# Designing a minibinder for a tRNA deaminase

The target is tRNA(adenine(34)) deaminase from Hexamita inflata.

Target sequence: MNHEKFMKIALQQAQLALDNQQVPISCVIVRDGEVIAQGYNLTSKSPIHHAELVAMNNIDTTIPFDLYVTVEPCIMCASALMQTNVNCIYYGASNSKFGGCGGVVTIVPEEPWKQLKLEGGIMENEAIELLKQFFERPNEKKAKM

Starting binder: DEELEKMTAIELASLALDLLSKYGTDEEYREFMKKMAKAEPKQIKKEFIKLIKEIRQIIKERQ

This is the structural model for those sequences.
């Protein structure tokens, strides 16, 4: 599976969020080689990102899926993900402040037999560029990443 | 209370993050992230419920 294909789709969604003055973090959910859900931050009132939770609210998470997100899931999102049948989590930029997939901690699945793949750095520079553009704006709220 | 226990981890995380985004301070956000980072996998839902109750109490005390 070409990880850049799906990360590009997530980055396009993140660019749209940036164009609408929202935090440019987005994700796509993939099953059987197809995008089955997308998510991005839906609230203009909060710098906190919920892209992965938004995407997951529209699917049956008891059926395995892969997640592509432009920024490393935070600890709370990662904790929620570990209660699903997520198979692979692919992310772009690291989240050194609150990352739950290697940034601050690595949240593990509840069941030790579950094989979960975590991989960051996919199109990382593109993800970082979007974040830089958002946080260099004069009147935007600071995000906690 | 019984309503929270019926919710999925996804729903609980969404509620917790929504409450923190609307009402939490930067310090509370950081503190609650640290609490979740220390939670054992089998206790994740309990920790989300505990967090939601705690932030709801803080909101009530401020109003």
């Amino acid at each position: 599976m070409n990880h850049e294909k799906f990360m590009k789709i997530a980055l396009q969604q993140a660019q749209l969020a940036l164009d609408n003055q929202q935090v440019p973090i987005s994700c796509v959910i993939v099953r059987d080689g197809e995008v089955i859900a997308q998510g991005y931050n839906l609230t203009s009132k909060s710098p906190i990102h919920h892209a992965e939770l938004v995407a997951m609210n529209n699917i049956d998470t008891t059926i395995p899926f892969d997640l592509y997100v432009t920024v490393e899931p935070c600890i709370m999102c990662a904790s929620a993900l570990m209660q699903t049948n997520v198979n692979c989590i692919y992310y772009g930029a690291s989240n050194s402040k609150f990352g739950g997939c290697g940034g601050v901690v690595t949240i593990v699945p509840e069941e030790p037999w579950k094989q979960l793949k975590l991989e960051g750095g996919i199109m990382e520079n593109e993800a970082i560029e979007l974040l830089k553009q958002f946080f260099e704006r004069p009147n935007e709220k600071k995000a906690k990443m | 209370d019984e309503e929270l226990e019926k919710m999925t981890a996804i729903e609980l995380a969404s509620l917790a993050l929504d409450l923190l985004s609307k009402y939490g301070t930067d310090e509370e956000y950081r503190e609650f992230m640290k609490k979740m980072a220390k939670a054992e996998p089998k206790q994740i839902k309990k920790e989300f419920i505990k967090l939601i109750k705690e932030i709801r109490q803080i909101i009530k005390e401020r109003q």

Nothing here comes from an experiment: all structures and effects on binding are a model's predictions.

## Around target Leu53 and Met76

Problem: How does the starting binder fare with Ser14→Asn in helix 2 and Lys45→Gly in helix 4?

Solution: The mutant comes out far behind in the prediction. Ser14 only grazes target Leu53 and Asn57, whereas Asn14 rests against the first and hydrogen-bonds to the second. Position 45 has no lasting contact either way, but glycine may destabilize its helix, outweighing that gain. The starting binder remains the parent, the design on which new substitutions are made.

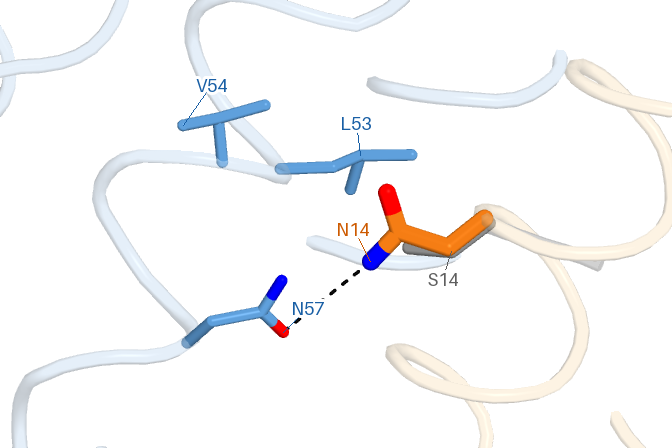
Ser14→Asn near target Leu53 and Asn57, with the old side chain gray, the new one orange and target residues blue. Each close-up shows one of several predicted models, with close polar atoms joined by dashes; a bond that most other predictions lack is treated as absent in the text.

Problem: What follows from Ile10→Asp in helix 2 with Leu51→Phe in helix 4?

Solution: The pair is expected to hurt badly, and the binder cannot be placed reliably. Ile10 lies against target Leu53, Met56, Ala80 and Thr84, while Leu51 just brushes Met76. Burying a charge in that largely nonpolar patch is a likely cost, though the phenylalanine may contribute.

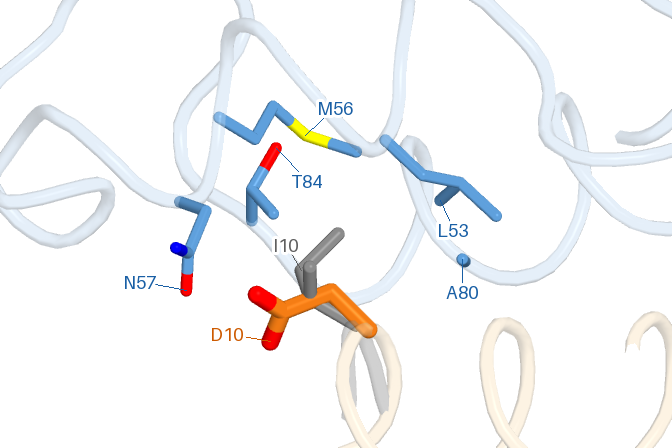
Ile10→Asp beside target Leu53, Met56, Ala80 and Thr84.

Problem: What do Met33→Gln and Ala37→Ser do in helix 3?

Solution: Together they are predicted to be advantageous. Gln33 keeps methionine's contacts with target Cys74, Ile75, Met76 and Phe98, and adds a hydrogen bond to the Met76 backbone. Ser37, like alanine, touches target Ile75 and Val105. A polar tip on a similarly long side chain plausibly explains the gain, but neither substitution is tried alone. This mutant becomes the parent.

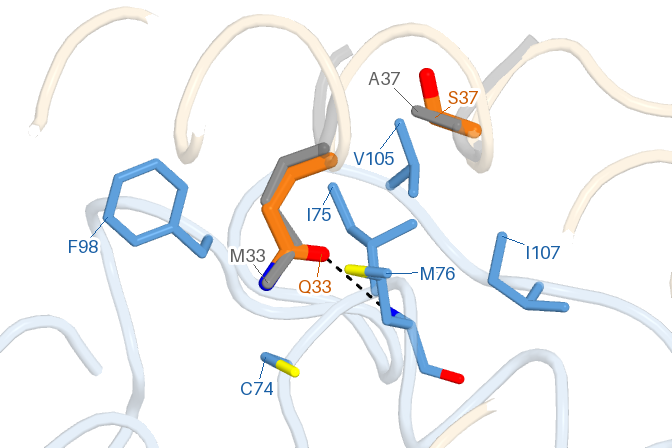
Met33→Gln and Ala37→Ser with target Cys74, Ile75, Met76, Phe98 and Val105.

Problem: How do Ser14→Ile and Leu17→Phe, both in helix 2, compare with the parent?

Solution: They fall far behind in the prediction. Ile14 meets target Leu53 and Asn57 more fully than serine does. Leu17 touches target Ile48, His50 and Met76; Phe17 leaves Ile48 and adds His49, Cys74 and Cys77. Despite some gains elsewhere, binder Ile10, Gln33 and Ser37 lose target Leu53, Phe98 and Val105 respectively, suggesting that the added bulk disturbs the fit.

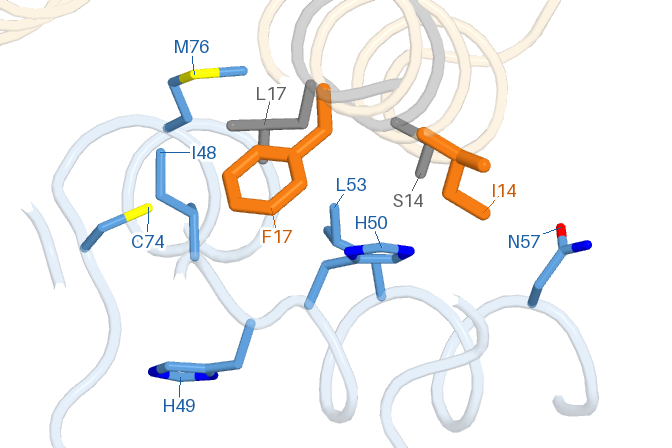
Leu17→Phe and Ser14→Ile among target Ile48, His50, Leu53, Asn57 and Met76.

Problem: What is the effect of Asp18→Ala in helix 2 with Phe48→Ile in helix 4?

Solution: The prediction is severely damaging, with no dependable binding arrangement. In the parent, Asp18 hydrogen-bonds to target His49, and Phe48 covers target Met76, Ser79 and Ala80. Alanine cannot make that bond, and isoleucine lacks the ring's reach, so either loss could be responsible.

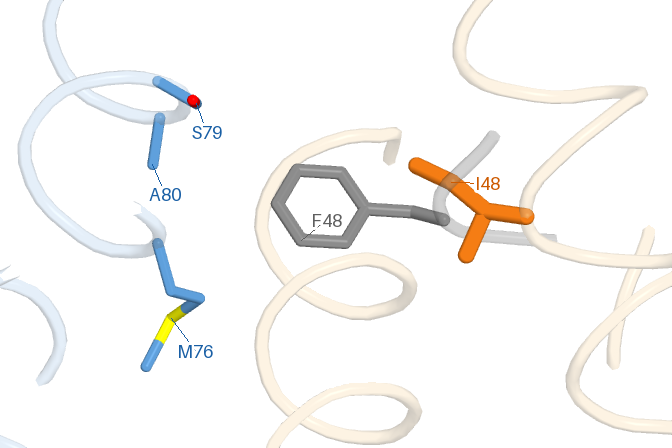
Phe48→Ile opposite target Met76, Ser79 and Ala80.

Problem: What happens when Leu17→Phe accompanies Ser21→Lys in helix 2?

Solution: This combination is expected to hurt greatly. Phe17 retains leucine's partners and adds target Leu53 and Cys77. Ser21 hydrogen-bonds to target Ser46 and touches Ile48; Lys21 bonds to Ser44 instead and leaves Ile48. Binder Lys42 also loses target Glu110. Both Phe17 mutants fare poorly, hinting that the ring is too large, though each carries a second substitution.

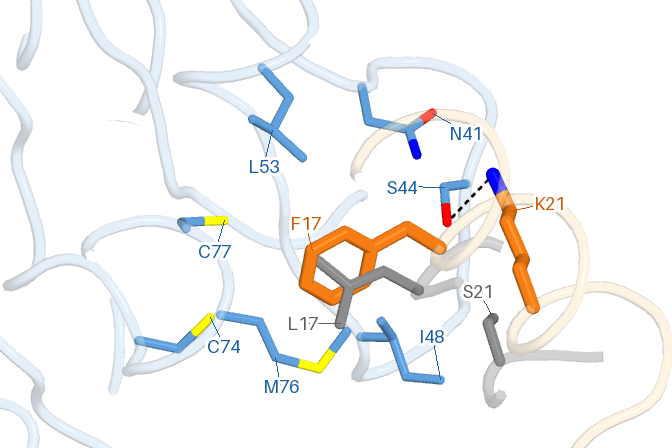
Leu17→Phe and Ser21→Lys near target Ser44, Ile48, Leu53, Met76 and Cys77.

Problem: Where does Ala13→Phe in helix 2, with Phe48→Met in helix 4, leave the binder?

Solution: It ends up far behind in the prediction, its position uncertain. Ala13 sits against target Leu53, where a ring may not fit. Methionine, like isoleucine before it, may be a poor replacement for the broad, flat surface that Phe48 presents to target Met76, Ser79 and Ala80.

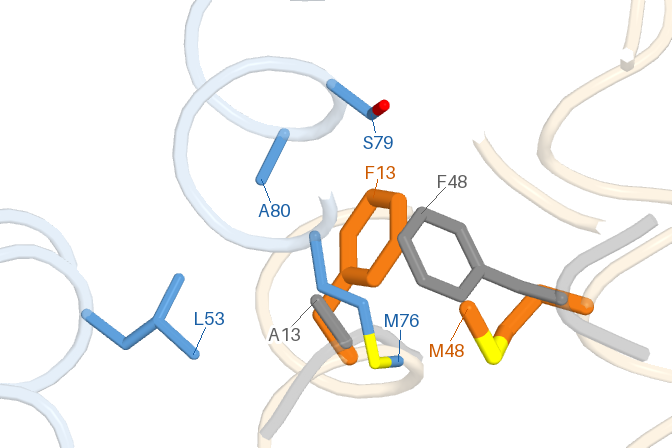
Ala13→Phe and Phe48→Met facing target Leu53, Met76, Ser79 and Ala80.

## The target surface from Ile75 to Phe98

Problem: What comes of Gln33→Ala in helix 3 and Ile44→Ala in helix 4?

Solution: These substitutions are predicted to be highly damaging, and no trustworthy complex emerges. Gln33 supplies packing around target Ile75 and Met76 as well as a backbone hydrogen bond, and Ile44 lies on target Ser79 and Gln83. Methyl groups probably leave both sites underfilled.

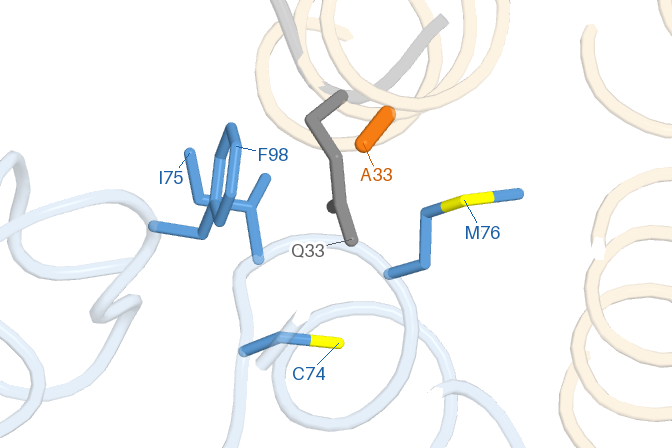
Gln33→Ala, overlaid on the parent's pose, with target Cys74, Ile75, Met76 and Phe98.

Problem: How does the binder respond to Ile10→Trp in helix 2 and Tyr29→Met in helix 3?

Solution: The mutant trails by a wide margin in the prediction. Trp10 keeps target Met56 and Thr84, reaches Thr61 and hydrogen-bonds to Asn57, but gives up Leu53 and Ala80. Met29 holds target Phe98 while losing tyrosine's contact with Ile48. Tryptophan may be too big for isoleucine's site, and methionine too slender to span tyrosine's.

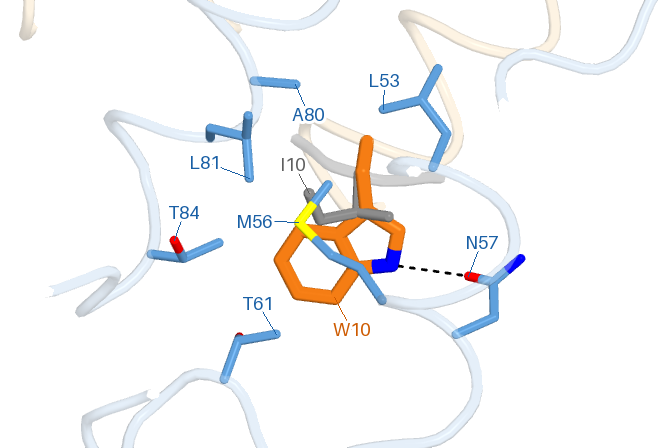
Ile10→Trp among target Leu53, Met56, Asn57, Thr61, Ala80 and Thr84.

Problem: What results from Leu17→Ile in helix 2 plus Gln33→Ile in helix 3?

Solution: A large setback is predicted. Ile17 stays on target His50 and Met76 but exchanges Ile48 for Leu53. Ile33 still meets target Ile75, Met76 and Phe98, yet loses Cys74 and the backbone hydrogen bond. Isoleucine branches close to the backbone, which may suit these sites less well than the original shapes do.

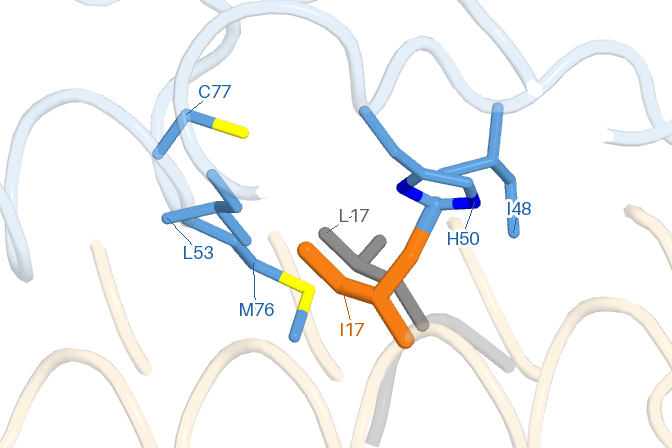
Leu17→Ile beside target Ile48, His50, Leu53 and Met76.

Problem: What about Arg30→Lys and Met36→Arg in helix 3?

Solution: They are expected to hurt substantially. Position 30 stays against target Phe98 and position 36 against target Met76, so their own contacts explain little. Elsewhere, binder Leu20 loses Met76 as Leu51 gains it, and Ile10 loses target Ala80. A charge next to nonpolar Met76 may be unsettling the packing.

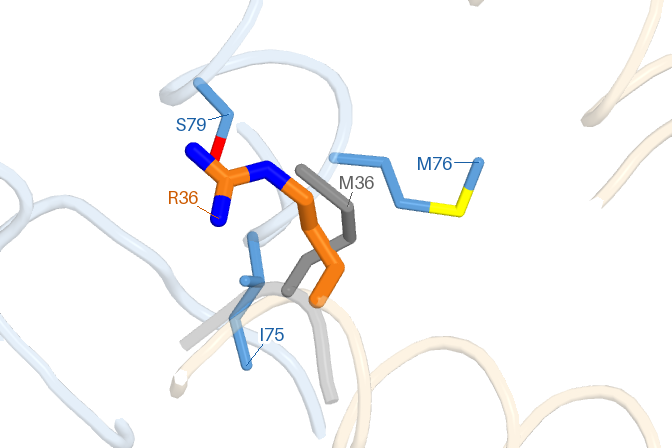
Met36→Arg near target Ile75, Met76 and Ser79.

## Helix 4 and its neighbors across the interface

Problem: How do Lys42→Phe and Ile44→Trp play out in helix 4?

Solution: The mutant comes out well behind in the prediction, by a large margin. Phe42 loses lysine's contact with the oppositely charged target Glu110. Trp44 keeps target Ser79 but trades Gln83 for Met82. The binder shifts, and its Ile10, Gln33 and Phe48 lose target Leu53, Ile75 and Ala80 respectively, perhaps because tryptophan wedges the surfaces apart.

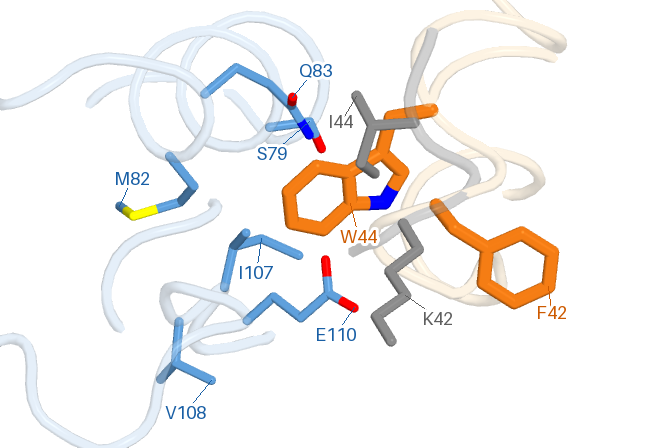
Ile44→Trp and Lys42→Phe with target Ser79, Met82, Gln83 and Glu110.

Problem: What is the outcome of Leu20→Ser in helix 2 with Ile44→Leu in helix 4?

Solution: The pair is predicted to be damaging. Leu20 rests on target Met76, which serine hardly reaches. Leu44 preserves the contacts with target Ser79 and Gln83, although binder Phe48 loses Ser79, and Ile10 loses Ala80 and Thr84. Thinner nonpolar cover over Met76 is a plausible cause.

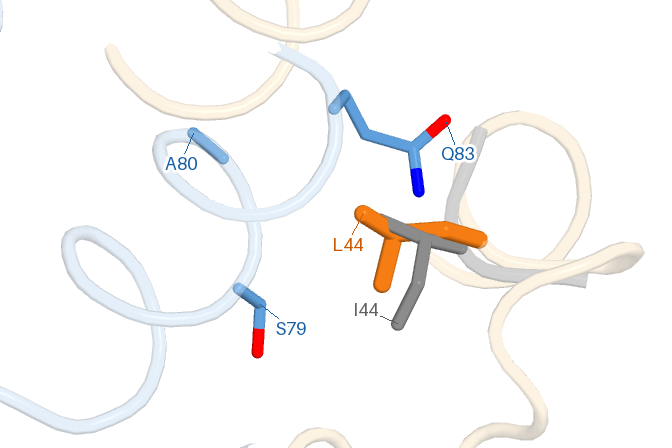
Ile44→Leu against target Ser79, Ala80 and Gln83.

Problem: What do Ile10→Val in helix 2 and Lys50→Arg in helix 4 bring?

Solution: This mutant comes out ahead in the prediction. Val10 retains only target Met56 among isoleucine's partners, and position 50 has no stable contact before or after. New hydrogen bonds join binder Ser14 to target Asn57, and binder Gln33 to the backbone of target Ile75. A smaller, still nonpolar residue may let the helices settle better, though arginine's share is unknown. Both substitutions pass into the new parent.

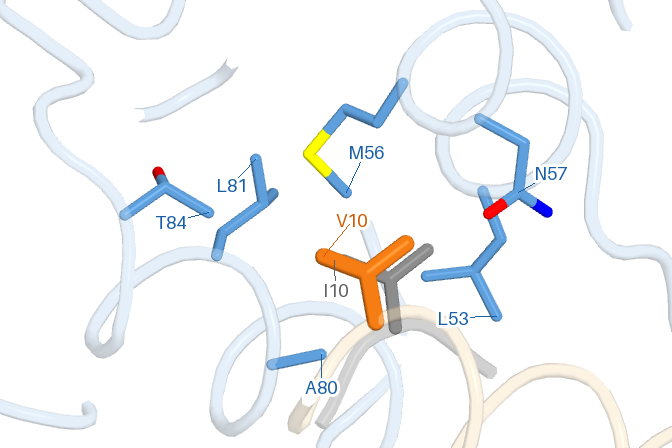
Ile10→Val near target Leu53, Met56, Ala80 and Thr84.

## The rim near target Asn57, Phe98 and Glu110

Problem: How does the parent take Glu11→Tyr in helix 2 and Arg30→Met in helix 3?

Solution: The substitutions are expected to hurt severely, leaving the binder's placement unresolved. Glu11 only skims target Asn57, while Arg30 lies against target Phe98. Arginine's flat, charged group can stack on an aromatic ring in a way that neither methionine nor lysine reproduces, but these modest contacts do not fully explain the result.

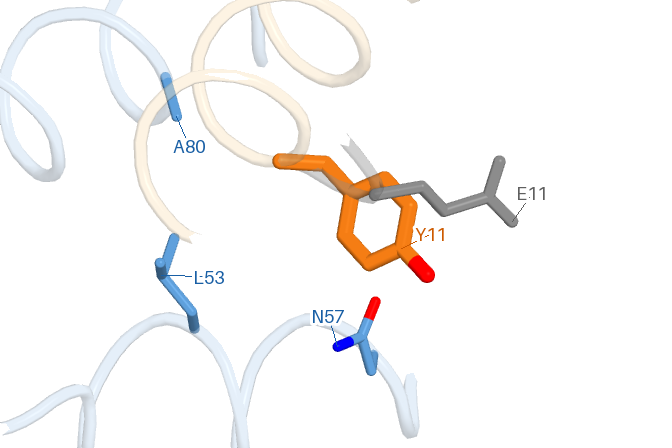
Glu11→Tyr, overlaid on the parent's pose, near target Leu53, Asn57 and Ala80.

Problem: What changes with Tyr29→Glu in helix 3 and Lys42→Val in helix 4?

Solution: The prediction puts this mutant behind. Val42 touches target Glu110, which lysine scarcely meets in this parent, but offers no complementary charge. Glu29 keeps target Phe98 and loses Ile48, just as Met29 does, suggesting that the tyrosine ring helps bridge those nonpolar residues.

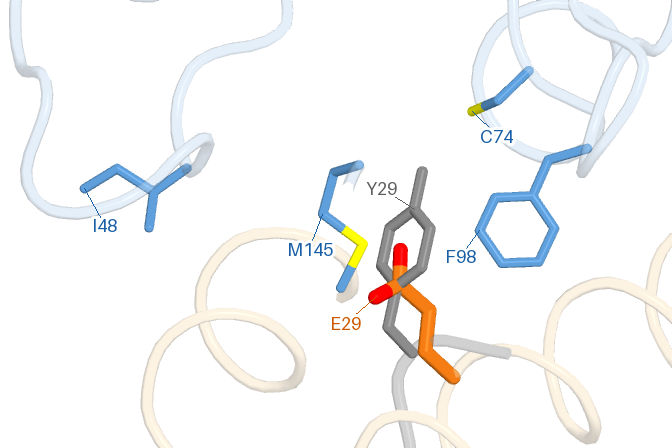
Tyr29→Glu beside target Ile48 and Phe98.

Problem: What do Ser21→Thr in helix 2 and Ser37→Trp in helix 3 produce?

Solution: They are predicted to be very damaging. Position 21 makes only glancing contacts either way. Trp37 keeps target Ile75 but swaps Val105 for Glu110. Binder Met36 loses target Ile75 and Ser79, and binder Ser14 loses its bond to Asn57. Tryptophan probably overfills a site that accepts alanine or serine.

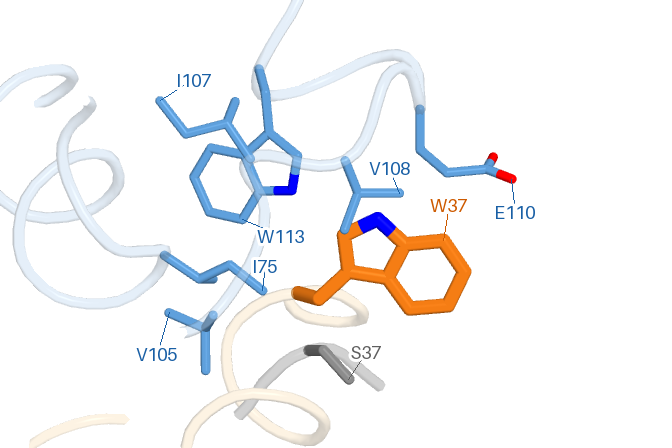
Ser37→Trp among target Ile75, Val105 and Glu110.

## What this target wants from a binder

The best design carries Ile10→Val, Met33→Gln, Ala37→Ser and Lys50→Arg. It comes out far ahead of the starting binder in the prediction, with a confidently modelled interface.

Final binder: DEELEKMTAVELASLALDLLSKYGTDEEYREFQKKMSKAEPKQIKKEFIRLIKEIRQIIKERQ

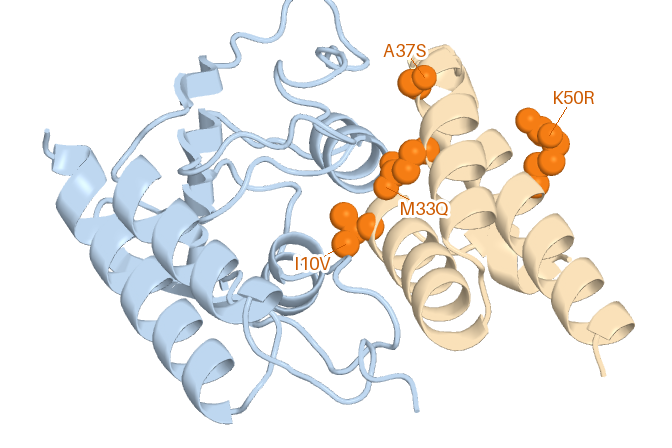
The final complex, with the target pale blue, the binder pale orange and side chains that differ from the start as orange spheres.

Because every substitution comes with a partner, preferences at single positions are inferences. The predictions favor nonpolar cover around target Met76 from binder Leu17, Leu20, Met36 and Phe48, with Ile44 against target Ser79 and Gln83. Binder position 33 appears to need a long side chain, preferably glutamine, which both packs and hydrogen-bonds to the backbone of target Ile75 and Met76.

Compact binder residues are favored at the sides: Val10 by target Met56, Ala13 by Leu53, Ser14 by Asn57, and Ser37 by Ile75 and Val105. At the rim, binder Tyr29 and Arg30 meet target Phe98, and the backbone of binder Pro41 hydrogen-bonds to target Gln83.

The predictions argue against large rings at binder positions 10, 13, 17, 37 and 44, charges at 10 and 36, alanine at 33 and 44, and giving up the rings at 29 and 48. Extra local contacts do not ensure better predicted binding, particularly when packing elsewhere is lost.